# Side-chain swaps in a nanobody modelled against archaeal Rpo11

The target is Rpo11, a subunit of archaeal DNA-directed RNA polymerase: MELQLLDKDKDSIRIQLLDADMTLVQPIINELIKDEGVDEVRHITGHPELDLPVLSIKVNNGKPQTALKRAAKTLSNEYKEALENLK

The starting binder is a nanobody (VHH): QGQLVESGGGLVQPGGSLRLSCADAGDPLNVYAMAWYRQAPGKERELVARIIGGGEINYADFVKGRFTISRDNAKSTLYLQMNSLKPEDTAMYYCARRDLSGYGLLKTYWGQGTRVTVSA

Predicted starting complex, target first:
């Protein structure tokens, strides 16, 4: 899955999801929804044959890309813990 | 849709108590969470407490049992009972309603804030 920056402001970011796998995207969205520093999350699909999905994130503190990184890090840690429990 | 209106702030001595109220005139069927945030001068806004639609409550570490969040669904009002107040609690306190609804996955609505000042 590749990301393309569409738009960036002080407290918001819009990124286009290239070659997206929804099994990866949905967990990231779920983590963003739980994040107390995130004010808005939108997943815009548009026309399925003409448009690529867009993820829009607005934050109430810090930078929006930091919130995205935090969501991805939390998921990575959850997968590491799951692997340890399989031992 | 209504607007969030905070009240109950004021000047209080250290060790004192205040009860903040937030009138939530919005549609309760779409509410994912309600929360209190605060912002001290020169600092970023931070979570104080939240209550999720299913009743789960979370507090920031600095609260440590001093504050209690609650909701009266019949009055559509969110409360924050603040006890054992310290000068470090001086801030503007904001009510937030976090909705999961039609156009987007998450939208947060903010009140205008109520000021809390803790000083001798």

The site runs from a target helix carrying I33 and K34, through a loop containing D35, E36 and V38, into a strand spanning D39 to H43. It combines hydrophobic side chains, acidic groups and accessible backbone. The nanobody's CDR3 loop lies along the strand, while its framework meets target E36, D39 and the loop from N60 to G62. Numbering is sequential along each chain and follows no antibody scheme.

All structures and binding outcomes here come from computation, and none has been measured. Each round makes one or more swaps in the template, the best binder so far, and is judged against it.

## Round 1

What does L105→T do in CDR3? The swap is predicted to be neutral. Leucine and threonine both only graze target V41 and R42, so there seems to be little packing to lose. Binder Y37 gains a hydrogen bond to target E36, but the template keeps L105.

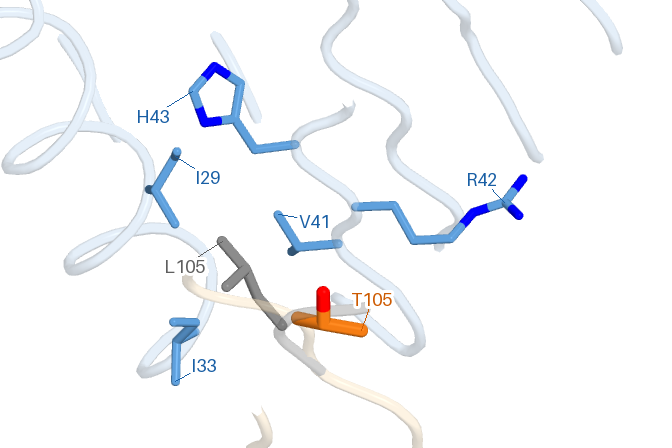
L105→T near target V41 and R42, with the old side chain gray, the new one orange and target residues blue. Each close-up shows one of several predicted models, with close polar atoms joined by dashes; the text goes by what most predictions agree on, which may be fewer bonds.

## Round 2

How does R98→K in CDR3 fare? Predicted affinity increases, and K98 enters the template. Arginine hydrogen-bonds to the backbone of target I33, D35 and V38. Lysine keeps only the V38 bond but forms a salt bridge with target D39. The shorter side chain may place its positive charge better in this acidic region.

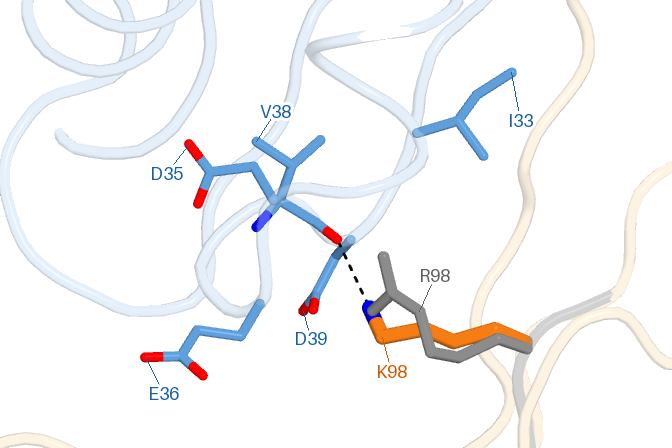
R98→K beside target I33, D35, V38 and D39.

## Round 3

What follows from R50→D in CDR2? The modelled interface deteriorates sharply. R50 donates a hydrogen bond to the backbone of target K34, whereas the variant cannot be placed reliably on the target. One plausible cause is that aspartate brings negative charge near target D35 and E36. R50 stays.

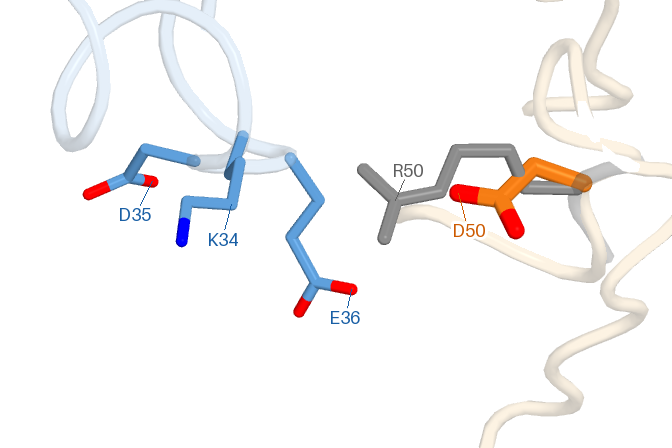
R50→D overlaid on the template's pose, near target K34, D35 and E36.

## Round 4

What happens with Y32→D in CDR1? It is predicted to be very harmful. The tyrosine rests against target I33 on the helix, and with aspartate no dependable binding arrangement emerges. A short, charged side chain is probably a poor cover for that hydrophobic residue.

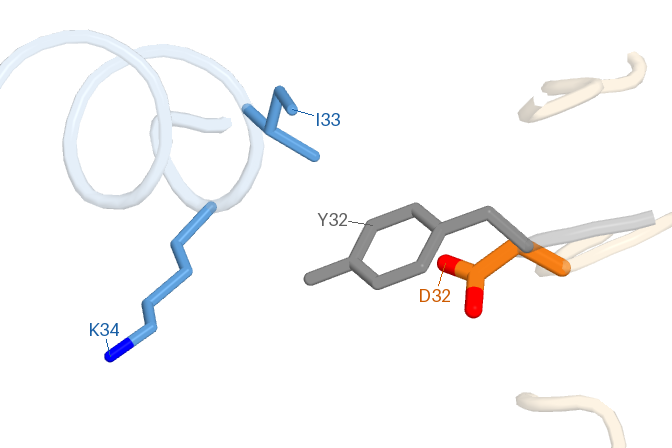
Y32→D next to target I33 and K34.

## Round 5

How do the CDR3 swaps Y103→W, G104→T and T108→G act together? Predicted affinity decreases steeply. In the template, Y103 and G104 merely skim the target around H43, while T108 packs against target D39 and hydrogen-bonds to its backbone. The variant's position is too uncertain to show new contacts. Glycine could loosen the pairing with the strand, but no single swap can be blamed.

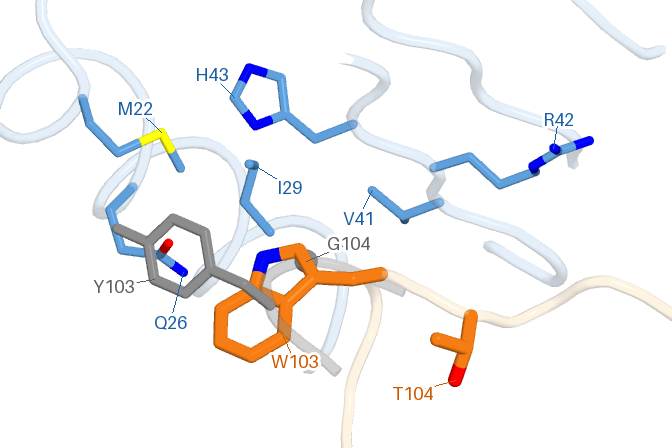
Y103→W and G104→T overlaid on the template's pose, near target Q26, I29 and H43.

## Round 6

What comes of combining Y32→F, L105→N and L106→Y? The set is predicted to be strongly deleterious and gives no trustworthy complex. In the template, Y32 covers target I33 and L105 leans on target R42. L106 nestles among target I33, V38, D39 and V41, pairing its backbone with that of V41. Several packing sites change at once, so their effects cannot be separated.

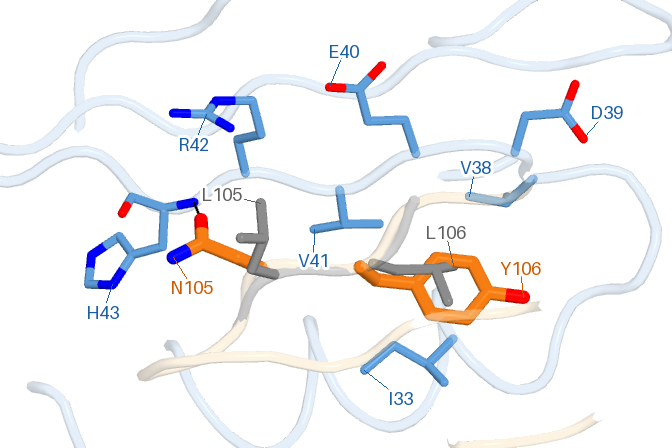
L106→Y and L105→N with target I33 and V38 through H43.

## Round 7

What is the effect of K98→W? The modelled interface deteriorates severely, leaving no credible placement of the binder. Lysine supplies a hydrogen bond to the backbone of target V38 and a salt bridge to target D39. Tryptophan has no charge to offer, and its rigid rings are probably too bulky for this polar spot.

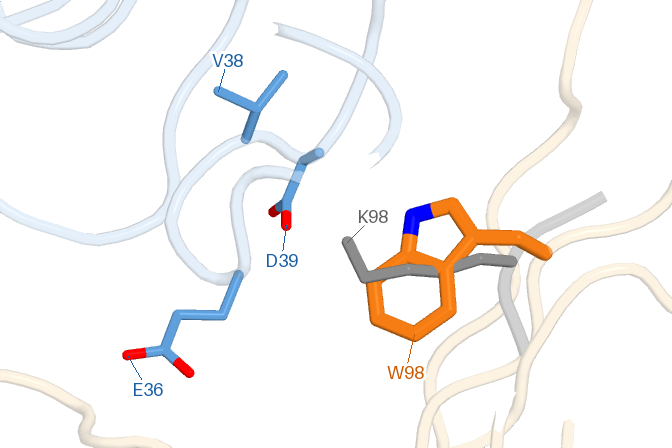
K98→W superimposed on the template's pose, beside target E36, V38 and D39.

## Round 8

Where do K98→F, L105→W and T108→L lead? Together they are predicted to be highly harmful. The original residues engage target V38, D39 and R42, but the variant finds no convincing fit. Nonpolar side chains at 98 and 108 cannot make the polar contacts of lysine and threonine, which may contribute, though the bulk added at 105 could matter too.

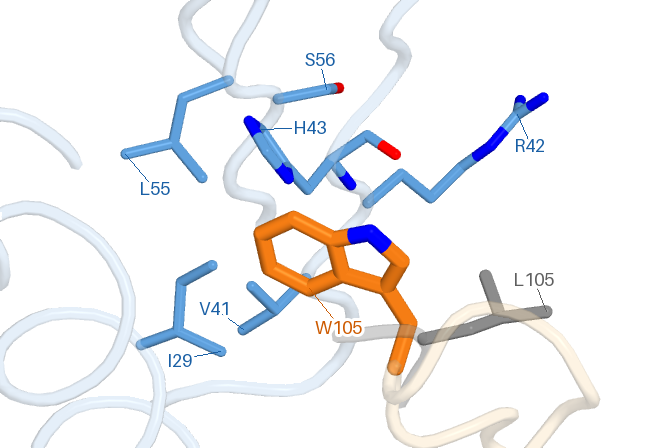
L105→W superimposed on the template's pose, near target V41, R42 and H43.

## Round 9

What do N58→K in CDR2 and Y103→G and G104→T in CDR3 bring? The modelled interface improves, and all three swaps join the template. N58 has no lasting target contact, whereas K58 packs against target E36 and forms a salt bridge with it. G103 lightly brushes the target helix, where tyrosine brushed target H43. T104 replaces glycine's glancing contacts with a main-chain hydrogen bond to the backbone of H43.

Meanwhile, binder R50 loses its bond to target K34, and K98 its salt bridge to target D39. The gains appear to outweigh these losses, although the credit belongs to the swaps as a group.

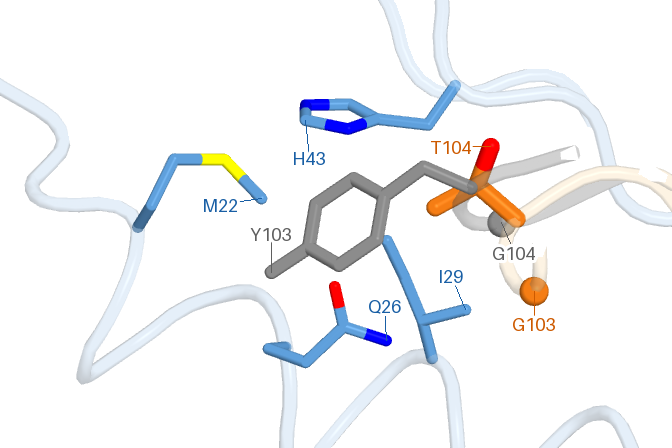
G104→T and Y103→G among target M22, Q26, I29 and H43.

## Round 10

How does the template respond to L106→V? Predicted affinity decreases. Valine keeps the backbone bond to target V41 and the contact with target I33, but no longer packs against D39 or V41, presumably because it is shorter. Binder K107 also stops packing against target E40. New contacts from Y32 to target K34, and from K98 to the backbone of target I33 and D35, do not compensate.

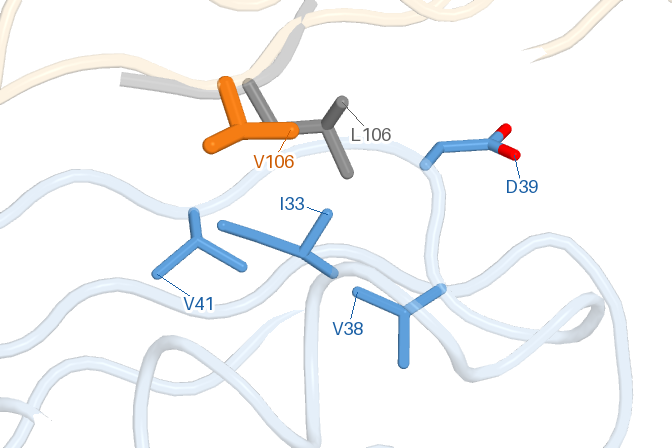
L106→V beside target I33, V38, D39 and V41.

## Round 11

What does L105→T do in the present template? It is predicted to be beneficial, and T105 is carried forward. Leucine lies against target R42, while threonine only grazes target V41 and R42, so the contacts do not explain the gain. The same swap is neutral in round 1, which suggests that its effect depends on the surrounding sequence.

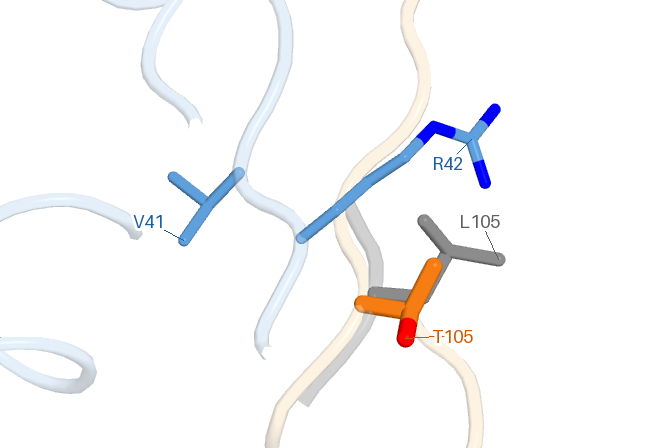
L105→T alongside target V41 and R42.

## Round 12

How does L106→P turn out? The modelled interface deteriorates drastically, and the binder has no well-defined position. Leucine packs against target I33, V38 and V41 and shares a backbone hydrogen bond with V41. Proline lacks an amide hydrogen and restricts the main chain, so it probably disrupts both the pairing and the packing.

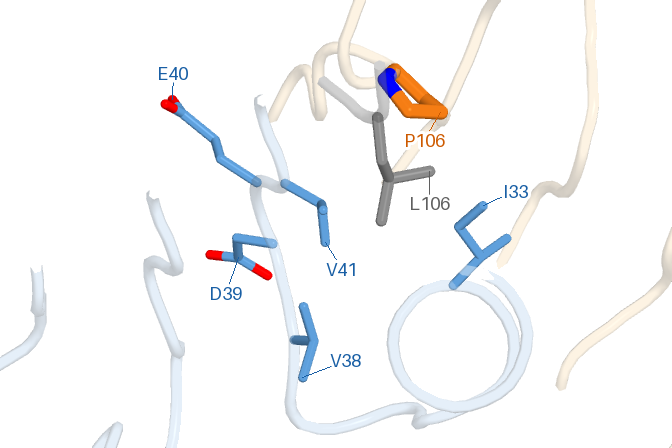
L106→P laid over the template's pose, with target I33 and V38 through V41.

## Round 13

What results from Y32→A? The swap is predicted to be harmful. Alanine makes no steady target contact, apparently being too short to take over tyrosine's packing against target I33. Binder R50 gains a salt bridge to target E36 and L106 picks up target D39, yet the variant still falls behind.

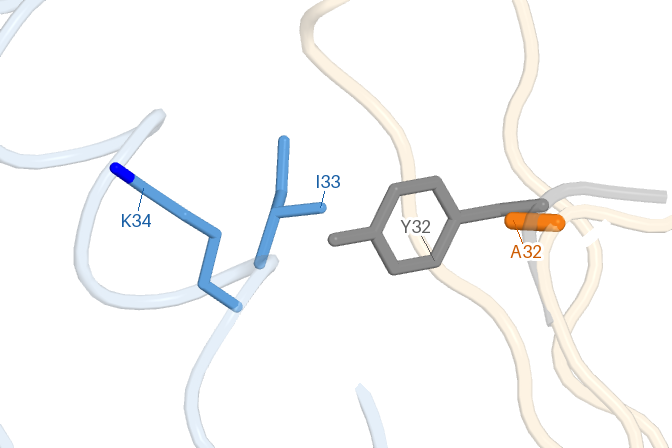
Y32→A near target I33 and K34.

## Round 14

And what of Y32→R? Predicted affinity decreases greatly. Despite its length, arginine makes only slight contact with target I33, where tyrosine packs. Both charged replacements fare worse against their templates than alanine does, suggesting that charge here carries a cost beyond the loss of the ring.

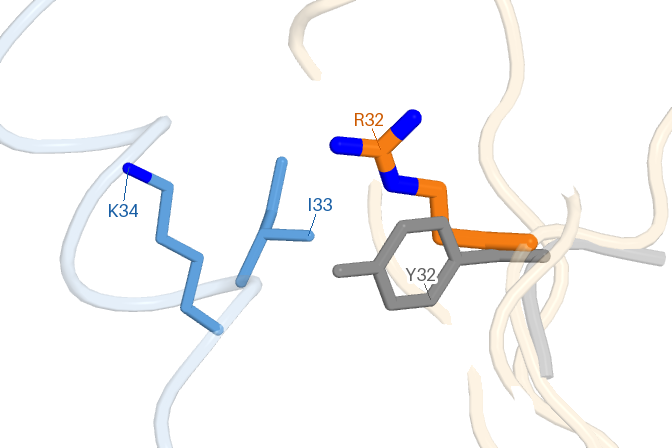
Y32→R beside target I33 and K34.

## Round 15

What happens when CDR3 takes D99→V, T104→G and K107→Y? The combination is predicted to be deleterious. Neither residue at 99 holds a target contact. T104, which in this template packs against target I29, gives way to a glycine that only skims it. Y107 lies against target E40 and R42, removing lysine's like-charge approach to R42 but also its salt bridge with E40. Binder G103 loses a backbone hydrogen bond to target Q26. Any of these losses could contribute.

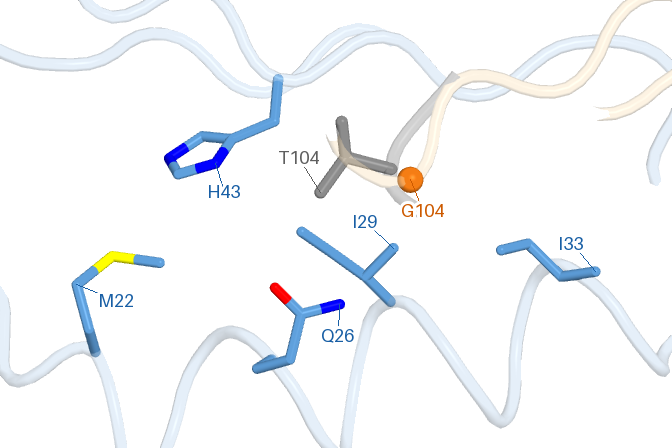
T104→G among target Q26, I29, I33 and H43.

## Round 16

How does L106→Y behave alone? The modelled interface deteriorates. Tyrosine retains leucine's packing partners and its backbone bond to target V41, and also reaches target D39 and E40. Binder R50 and T104 gain bonds to the backbone of target K34 and H43, respectively, while K98 loses its bond to target V38. The larger ring may disturb K98, and touching more residues need not mean a better fit.

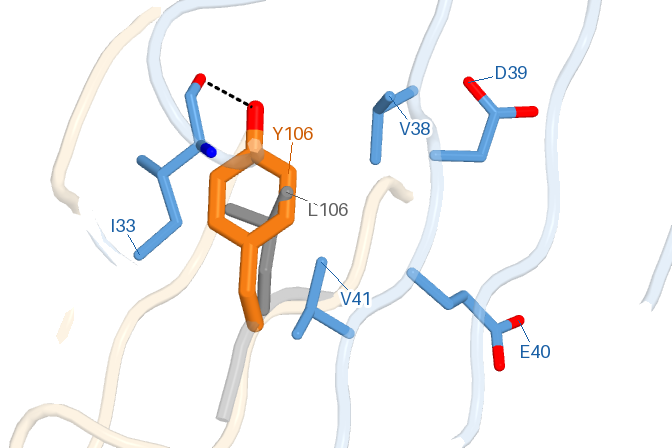
L106→Y with target I33, V38, D39, E40 and V41.

## Round 17

What is the outcome of G103→A? It is predicted to be harmless, with no clear advantage, so G103 remains. Both residues hydrogen-bond to target Q26 through their main chain, which seems able to accommodate an added methyl group. Binder R50 also gains a salt bridge with target E36.

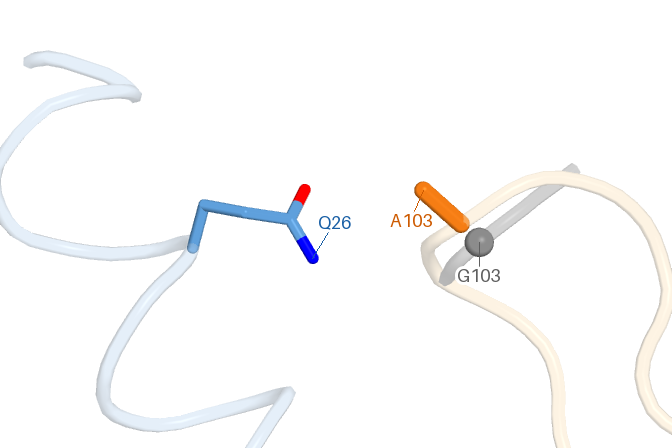
G103→A next to target Q26.

## Round 18

How do K98→Y, L106→V and K107→N fare as a set? Predicted affinity decreases sharply, and no reliable complex emerges. In the template these positions provide the bond to the backbone of target V38, packing against target I33, V38 and V41, and the salt bridge to target E40. Valine alone is less damaging in round 10, so the other swaps probably add to the loss, though the templates differ.

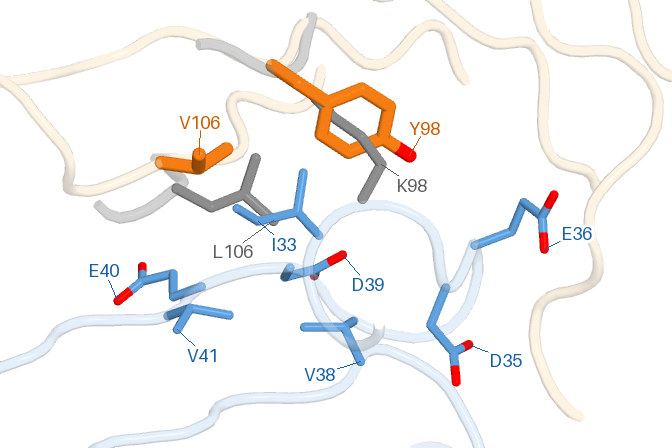
L106→V and K98→Y laid over the template's pose, near target I33, V38, D39 and V41.

## Round 19

What does L106→H do? This swap is predicted to be severely deleterious. Leucine sits against target I33, V38 and V41, whereas the histidine variant cannot be positioned with confidence. A flat, polar ring probably matches this hydrophobic patch poorly in both shape and chemistry.

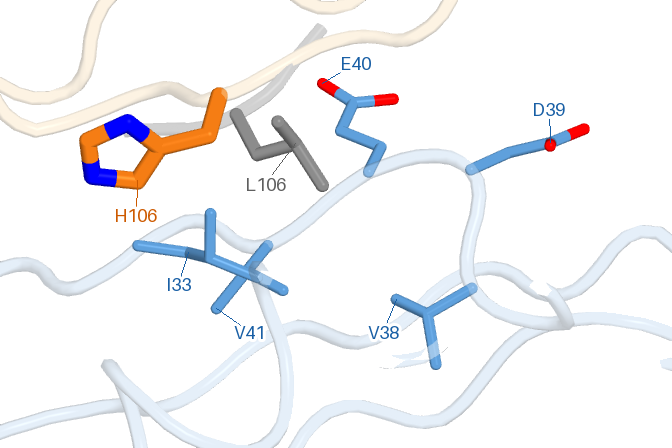
L106→H overlaid on the template's pose, with target I33, V38 and V41.

## The best design and what the target favors

The best design of the series is: QGQLVESGGGLVQPGGSLRLSCADAGDPLNVYAMAWYRQAPGKERELVARIIGGGEIKYADFVKGRFTISRDNAKSTLYLQMNSLKPEDTAMYYCARKDLSGGTTLKTYWGQGTRVTVSA

It carries N58→K, R98→K, Y103→G, G104→T and L105→T. Its modelled interface is far better than that of the starting binder, although it is predicted with only moderate confidence.

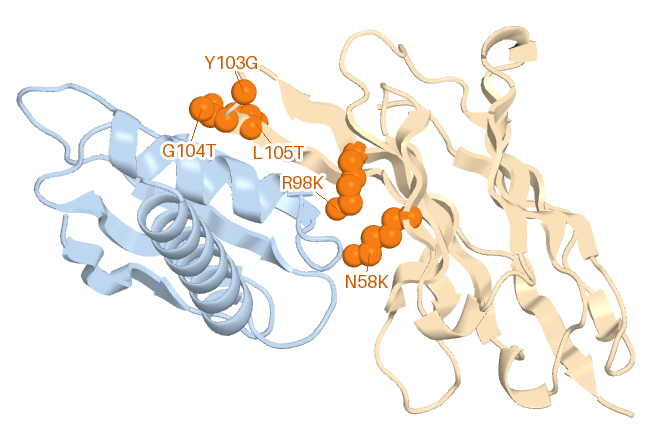
The whole final complex, with the target pale blue, the binder pale orange and side chains that differ from the start as orange spheres.

The predictions favor hydrophobic cover for target I33, supplied by binder Y32, L100 and L106. At 106, which also meets target V38 and V41, leucine outperforms the shorter valine and the larger tyrosine, and far outperforms proline and histidine. At 32, tyrosine is preferred to alanine and strongly preferred to either charged residue tried.

Along the target strand, the favored design pairs the backbones of L106 and T108 with target V41 and D39, and framework W110 also hydrogen-bonds to D39. Around these contacts, the predictions favor positive charge: K98 by the backbone of target V38, K58 by target E36 and K107 by target E40. Of these lysines, only K98 is tested alone. Small residues suit 103 to 105, with glycine or alanine at 103 followed by two threonines, although the benefit at 105 depends on context. Framework Y37, E44, R45 and L47 contact the target's loops but are never varied.

The predictions weigh most heavily against charge at 32, aspartate at 50, a bulky aromatic at 98, and proline or histidine at 106.